User: The target is a DUF3293 domain-containing protein from Verrucomicrobiaceae.

Target sequence: MVIPQEYLTTVFQIPGAFTAFPPSFAIITAWNPMDRPATRRENDLADEALRRSLELRQLPYLRVTGCSPDLSHREPGWGARLSKPEAIRLGKRFGQRAIWWVENDELILVMCEDGNETPLGSFQLRVRRTS

Starting minibinder: MSEEEEEEETEEKLFKILFLLDEAIDGGKDKEEARKIYEQALELLEEAEKLGSYKIYARAVKTAIDDLKEVIEE

Predicted starting complex, target first:
Amino acid sequence: MVIPQEYLTTVFQIPGAFTAFPPSFAIITAWNPMDRPATRRENDLADEALRRSLELRQLPYLRVTGCSPDLSHREPGWGARLSKPEAIRLGKRFGQRAIWWVENDELILVMCEDGNETPLGSFQLRVRRTS
Amino acid sequence: MSEEEEEEETEEKLFKILFLLDEAIDGGKDKEEARKIYEQALELLEEAEKLGSYKIYARAVKTAIDDLKEVIEE
């Protein structure tokens, strides 16, 4: 299986005021399900649907946007204190090929279909803060 | 009830049933209760398809139905 280069170089925009990450958490997007470009409206609706799903679980979550290194391509998403199995399931529900898992600063790409994991090094080195 | 109001009500039901499906998958319901949720979700998904509009939760519900079926049939 070929992992798209975009996954290997992704950086993450987070709110500038947020300074503490839990020891483990997931990052999930609902944009462009099935790896197909969707309309902006469809993507915004899917993003809100994912947020509502997180809200219903009563777990902490925040805005996390996956981006290309030059920030020209952005997919809004959510960081959330889910278990890894729950994160994989939510990614699957929203048509995502993969989710991101962070454990003690190690960023891991996790494939939703089979749970296959690819470690990508330090999450914090990929963080870009917004104000 | 207008067509738009019926579609919004159906989307809300899909959202709520999605939570129940995932709870049942996680073992939060006994098998009889899980089977009822499964059957309700199938019926609701079918009704949503008849409305012919974009159903944002429909894919999520469909995948959860498939997952719950495997749990029930073990």

Model: All structures and binding effects here are computed, not measured, and may be mistaken.

User: Categorise binder edits I56V/T63S: affinity-enhancing, affinity-reducing, or affinity-neutral.

Model: Affinity-enhancing, as predicted, so this design becomes the template for further edits. In helix 3, the smaller V56 keeps target A46 and A49 and adds L45. S63 retains the hydrogen bond to target R93 and now packs against it, while binder A60 gains a backbone hydrogen bond there. Smaller side chains may let the helix settle closer.

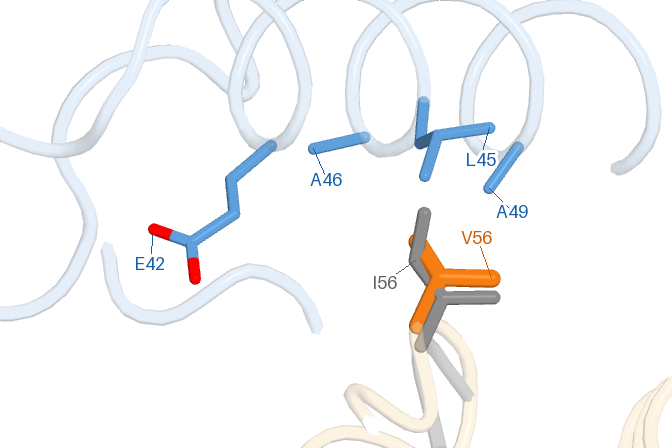
I56V, with the old side chain gray, the new one orange, and target E42, L45, A46 and A49 blue. Only one of the repeated predictions is pictured each time, with dashes for its possible hydrogen bonds; the text counts only contacts that most of the models share.

User: Identify the impact of A60I on binding strength.

Model: Predicted binding strength decreases sharply. A60 rests against target R93, and with isoleucine no reliable binding position emerges. The bulk may be hard to accommodate in this template, which stays unchanged.

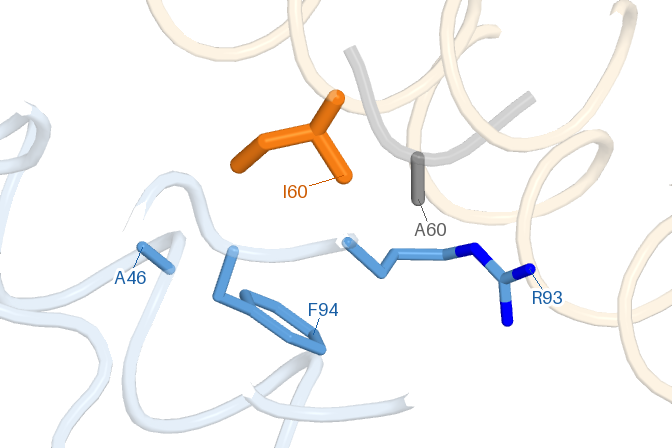
A60I beside target A46, R93 and F94.

User: Tighter or looser after D26N/Y57W/R59K?

Model: Much looser, by prediction. In the template, helix 1's D26 forms a salt bridge with target R89, Y57 touches target A49, and R59 lies against target P33 and M34. The variant cannot be placed confidently; lost charge or the larger ring could contribute.

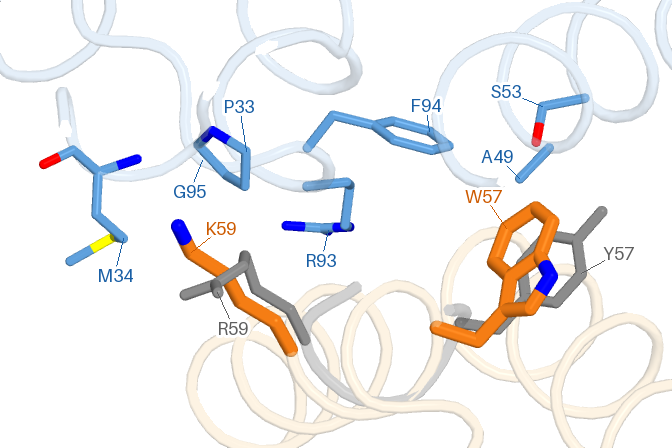
Y57W/R59K laid onto the template's pose, near target P33, M34, A49 and R93.

User: How would you categorise E11D/F15L?

Model: Affinity-reducing in the model. In helix 1, position 11 has no steady target contact before or after, and L15 meets target R52 and L56 as F15 does. Contacts rearrange elsewhere: V56 trades target L45 for F94, and A60 loses its hydrogen bond to target R93.

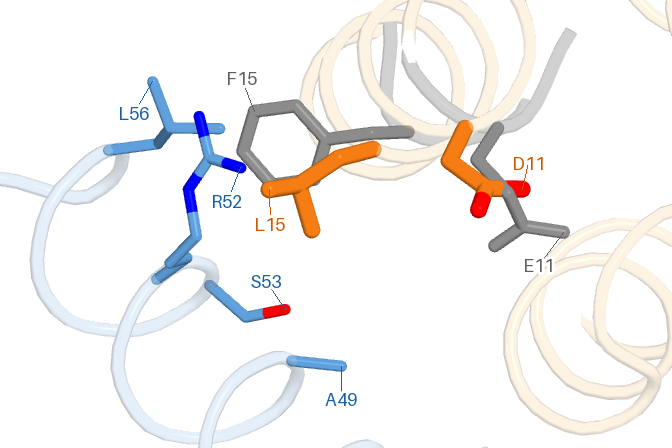
E11D/F15L with target A49, R52, S53 and L56.

User: What is the impact of E11D alone?

Model: Predicted binding strength decreases, so F15L is not needed to explain the previous loss. Neither acid holds the target steadily. A60 again loses its hydrogen bond, while Y57 gains one to target R52, leaving the cause unclear.

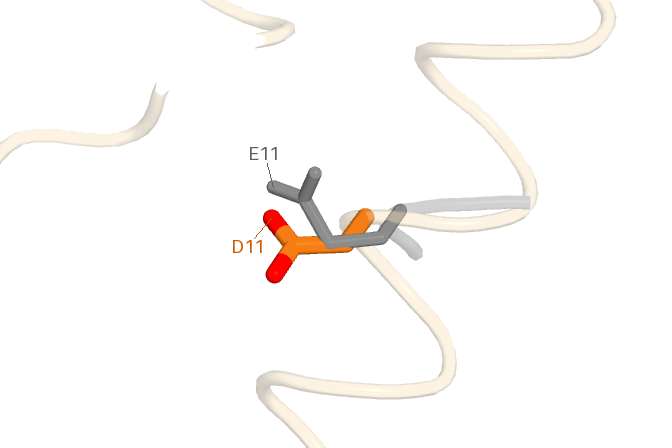
E11D, with no target residue near enough to draw.

User: Tighter or looser after E9I/F15L/E33K?

Model: Tighter, the prediction says, and this becomes the template. Positions 9 and 33, in helices 1 and 2, have no steady target partner either way. L15 keeps target R52 but releases L56. Binder E11 replaces E12 in bridging to target R52, K16 reaches target L56, and L18 meets target R93, while Y54 loses its contacts. No single edit can take the credit.

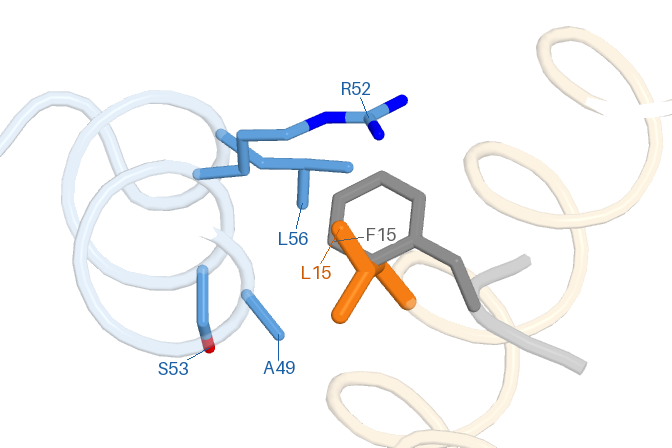
F15L beside target R52 and L56.

User: Categorise Y54N.

Model: Affinity-neutral, as computed, so the template stays. In helix 3, Y54 has no steady contact, whereas N54 touches target L45 without evident benefit.

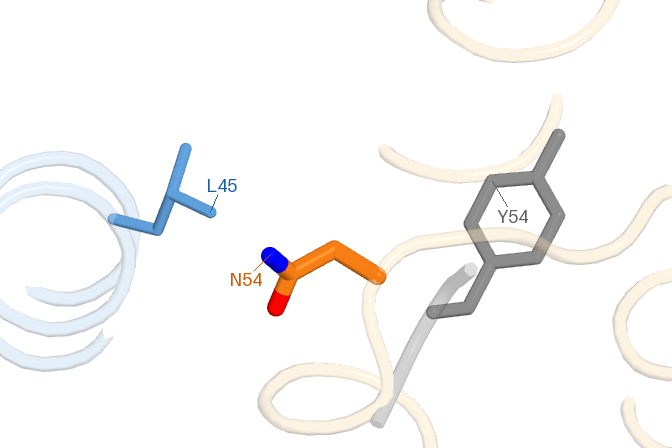
Y54N beside target L45.

User: Identify the impact of L15I/K16V/A60G.

Model: Expected binding strength decreases greatly, with no dependable docking. The original residues lie against target R52, L56 and R93, respectively. Beta-branched residues and glycine suit helices less well, which may unsettle both binding helices.

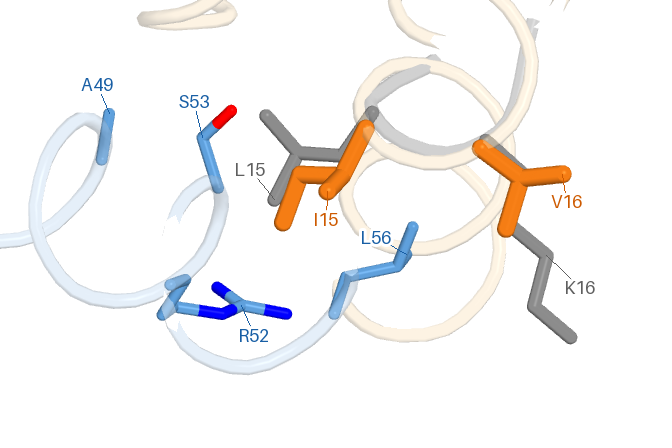
L15I/K16V laid onto the template's pose, near target R52 and L56.

User: Tighter or looser after L15E/D26E/S63I?

Model: Far looser in the model, which finds no convincing fit. The edits put a charge where L15 touches target R52, lengthen the acid paired with target R89, and remove the hydroxyl bonded to target R93. Any of these could matter.

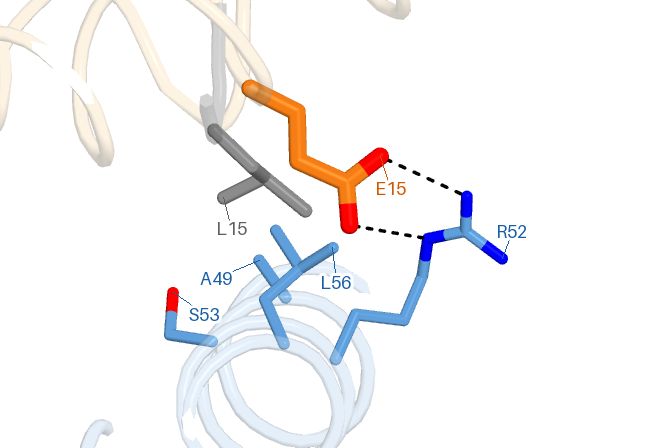
L15E with target A49, R52, S53 and L56.

User: Categorise K16G/D22N/V56Y.

Model: Strongly affinity-reducing, by prediction, and the binder sits differently. In helix 1, D22 bridges to target R57, R89 and R93; neutral N22 instead hydrogen-bonds to R93 and touches target F94. G16 loses target L56, and Y56 exchanges target A46 and F94 for R36. Removing the acid from this arginine cluster plausibly contributes.

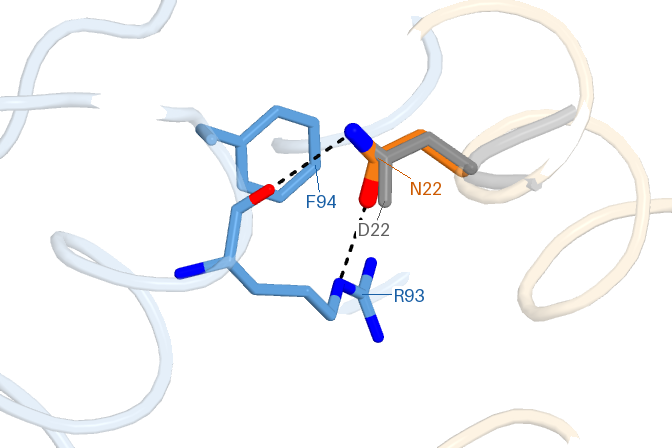
D22N near target R93 and F94, with the old binder laid onto the new pose.

User: What is the impact of A60I on the current template?

Model: Predicted binding strength increases, and the edit is kept. Where alanine touches only target R93, isoleucine also reaches the hydrophobic F94. Binder E8 gains a backbone hydrogen bond to target R52, L15 regains target L56, and binder S53 meets target L45, although D22 loses target R57 and V56 loses F94. The same edit fares badly without E9I/F15L/E33K, so its value appears to depend on the surrounding sequence.

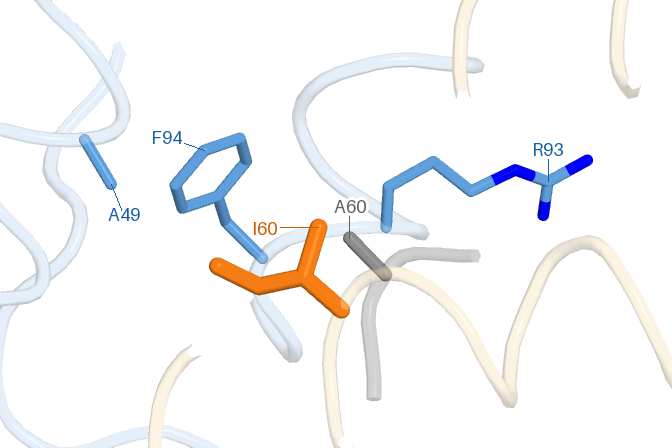
A60I beside target A49, R93 and F94.

User: Tighter or looser after E8A/R59Y?

Model: Much looser, as modelled, with no trustworthy placement. E8 has that backbone bond to target R52, and R59 leans on target P33. A rigid ring may fit poorly against this target loop, but the edits are not separated.

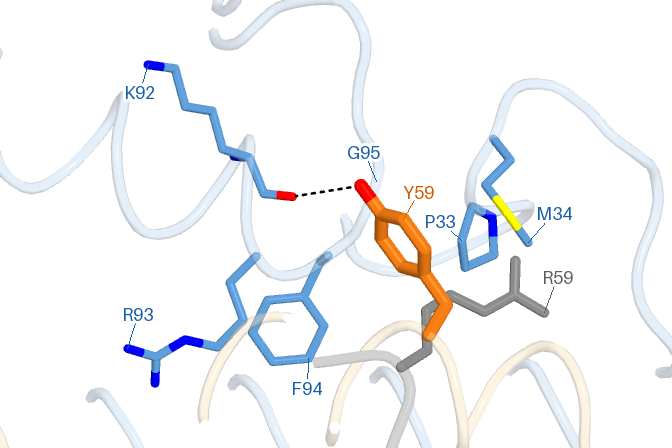
R59Y near target P33, M34 and R93.

User: Categorise E11D/S53K.

Model: Strongly affinity-reducing in the prediction. D11 loses the salt bridge to target R52, perhaps because it is shorter, and K53, in a binder loop, loses serine's contact with target L45. Binder L15 and K16 also leave target L56.

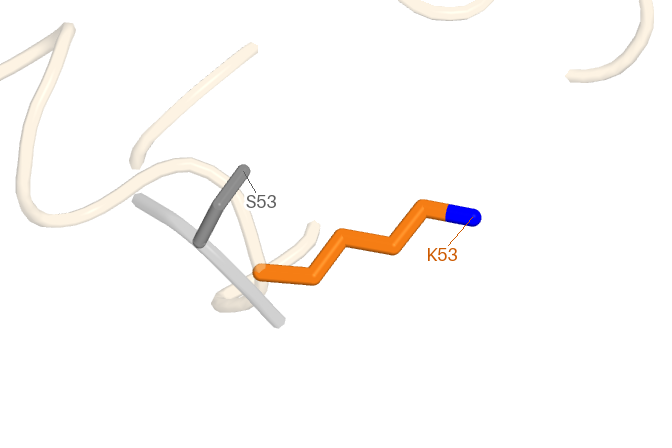
S53K, with the old binder laid onto the new pose and no target residue close enough to show.

User: Identify the impact of D26Q/S53K/Y54N.

Model: Computed binding strength decreases steeply, and the binder shifts. Neutral Q26 rests against target R57 instead of pairing with R89, K53 loses target L45, and position 54 still lacks a steady partner. Binder E11 also loses its bridge to target R52.

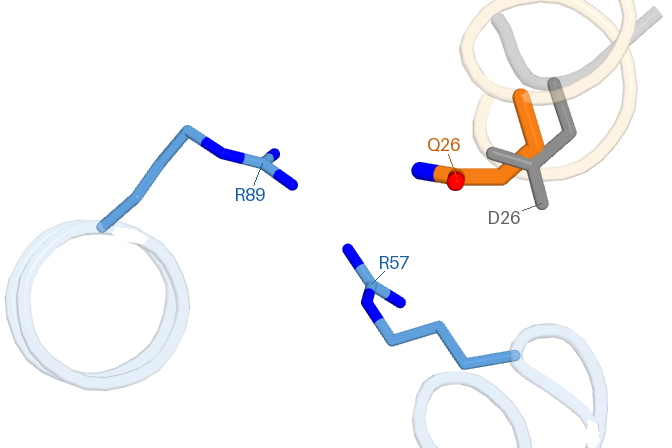
D26Q near target R57 and R89, with the old binder laid onto the new pose.

User: Tighter or looser after D26Q/K29F/S53K?

Model: Far looser, by prediction. Again Q26 swaps target R89 for R57, and K53 leaves target L45. Binder loop position 29 makes no lasting contact as either residue, so the ring offers no visible compensation.

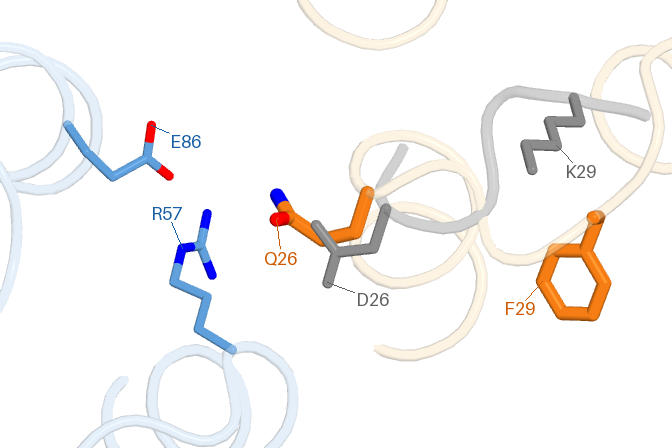
D26Q/K29F near target R57 and E86, with the old binder laid onto the new pose.

User: Categorise D26Q/Y54N.

Model: Strongly affinity-reducing, as modelled. Q26 loses the bridge to target R89, N54 only grazes target E42, and the binder slides, its E11 pairing with target R41 instead of R52. Since Y54N alone is neutral on an earlier template, D26Q is the likelier cause.

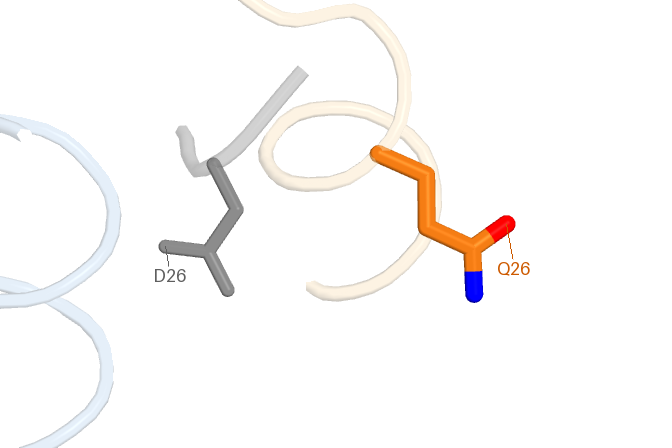
D26Q, with the old binder laid onto the new pose and no target residue within drawing range.

User: What is the impact of D26Q/D67G?

Model: Predicted binding strength decreases greatly, leaving no credible bound arrangement. D26 pairs with target R89, and helix 3's D67 with target K92 and R93. Removing both acids probably weakens attraction to this positive patch.

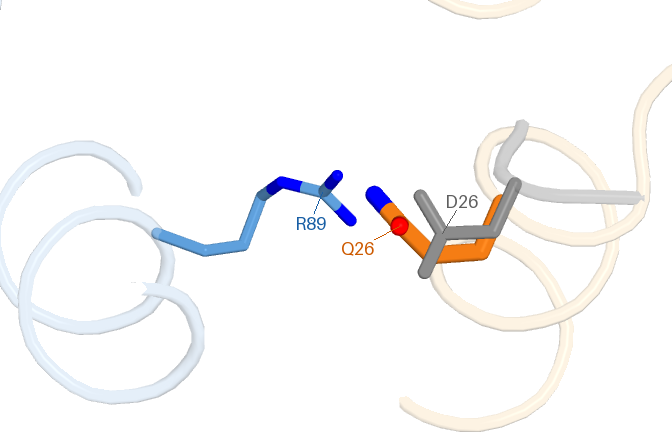
D26Q laid onto the template's pose, beside target R89.

User: Tighter or looser after L20K/D26Q?

Model: Much looser in the model, with a different binding position. Helix 1's position 20 has no steady contact either way, while Q26 again exchanges target R89 for R57. Every design containing D26Q fares far worse, suggesting that this charge matters, though the edit never appears alone.

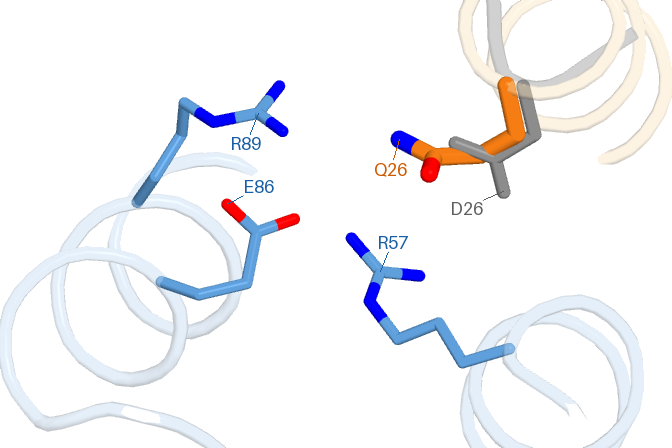
D26Q near target R57, E86 and R89, with the old binder laid onto the new pose.

User: Which design is best overall?

Model: The template carrying E9I/F15L/E33K/I56V/A60I/T63S. It is predicted to bind far better than the start, with a confidently modelled interface.

Final sequence: MSEEEEEEITEEKLLKILFLLDEAIDGGKDKEKARKIYEQALELLEEAEKLGSYKVYARIVKSAIDDLKEVIEE

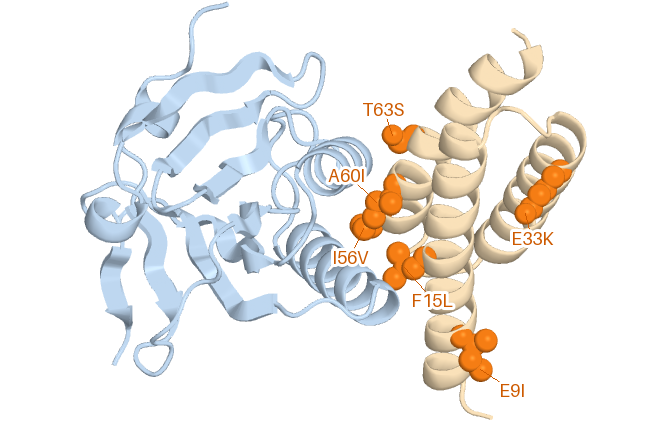
The final complex, with the target pale blue, the binder pale orange, and side chains that differ from the start as orange spheres.

User: What does this target want from a binder?

Model: The predictions favor acids facing its basic residues: binder D22 and D26 at target R89, D22 and D67 at target R93, D67 at target K92, and the longer E11 at target R52.

They also favor moderately sized hydrophobic side chains: L15 against target R52 and L56, V56 against target L45 and A46, and, where the surrounding sequence permits, I60 against target R93 and F94. Small, polar S63 hydrogen-bonds to target R93, while binder S53 and R59 touch target L45 and P33, respectively.

They disfavor shortening binder E11. On the less certain evidence of combined edits, they also argue against neutralising the interface acids, placing lysine at binder position 53, adding larger aromatics at 56, 57 or 59, and putting glycine in the binding helices.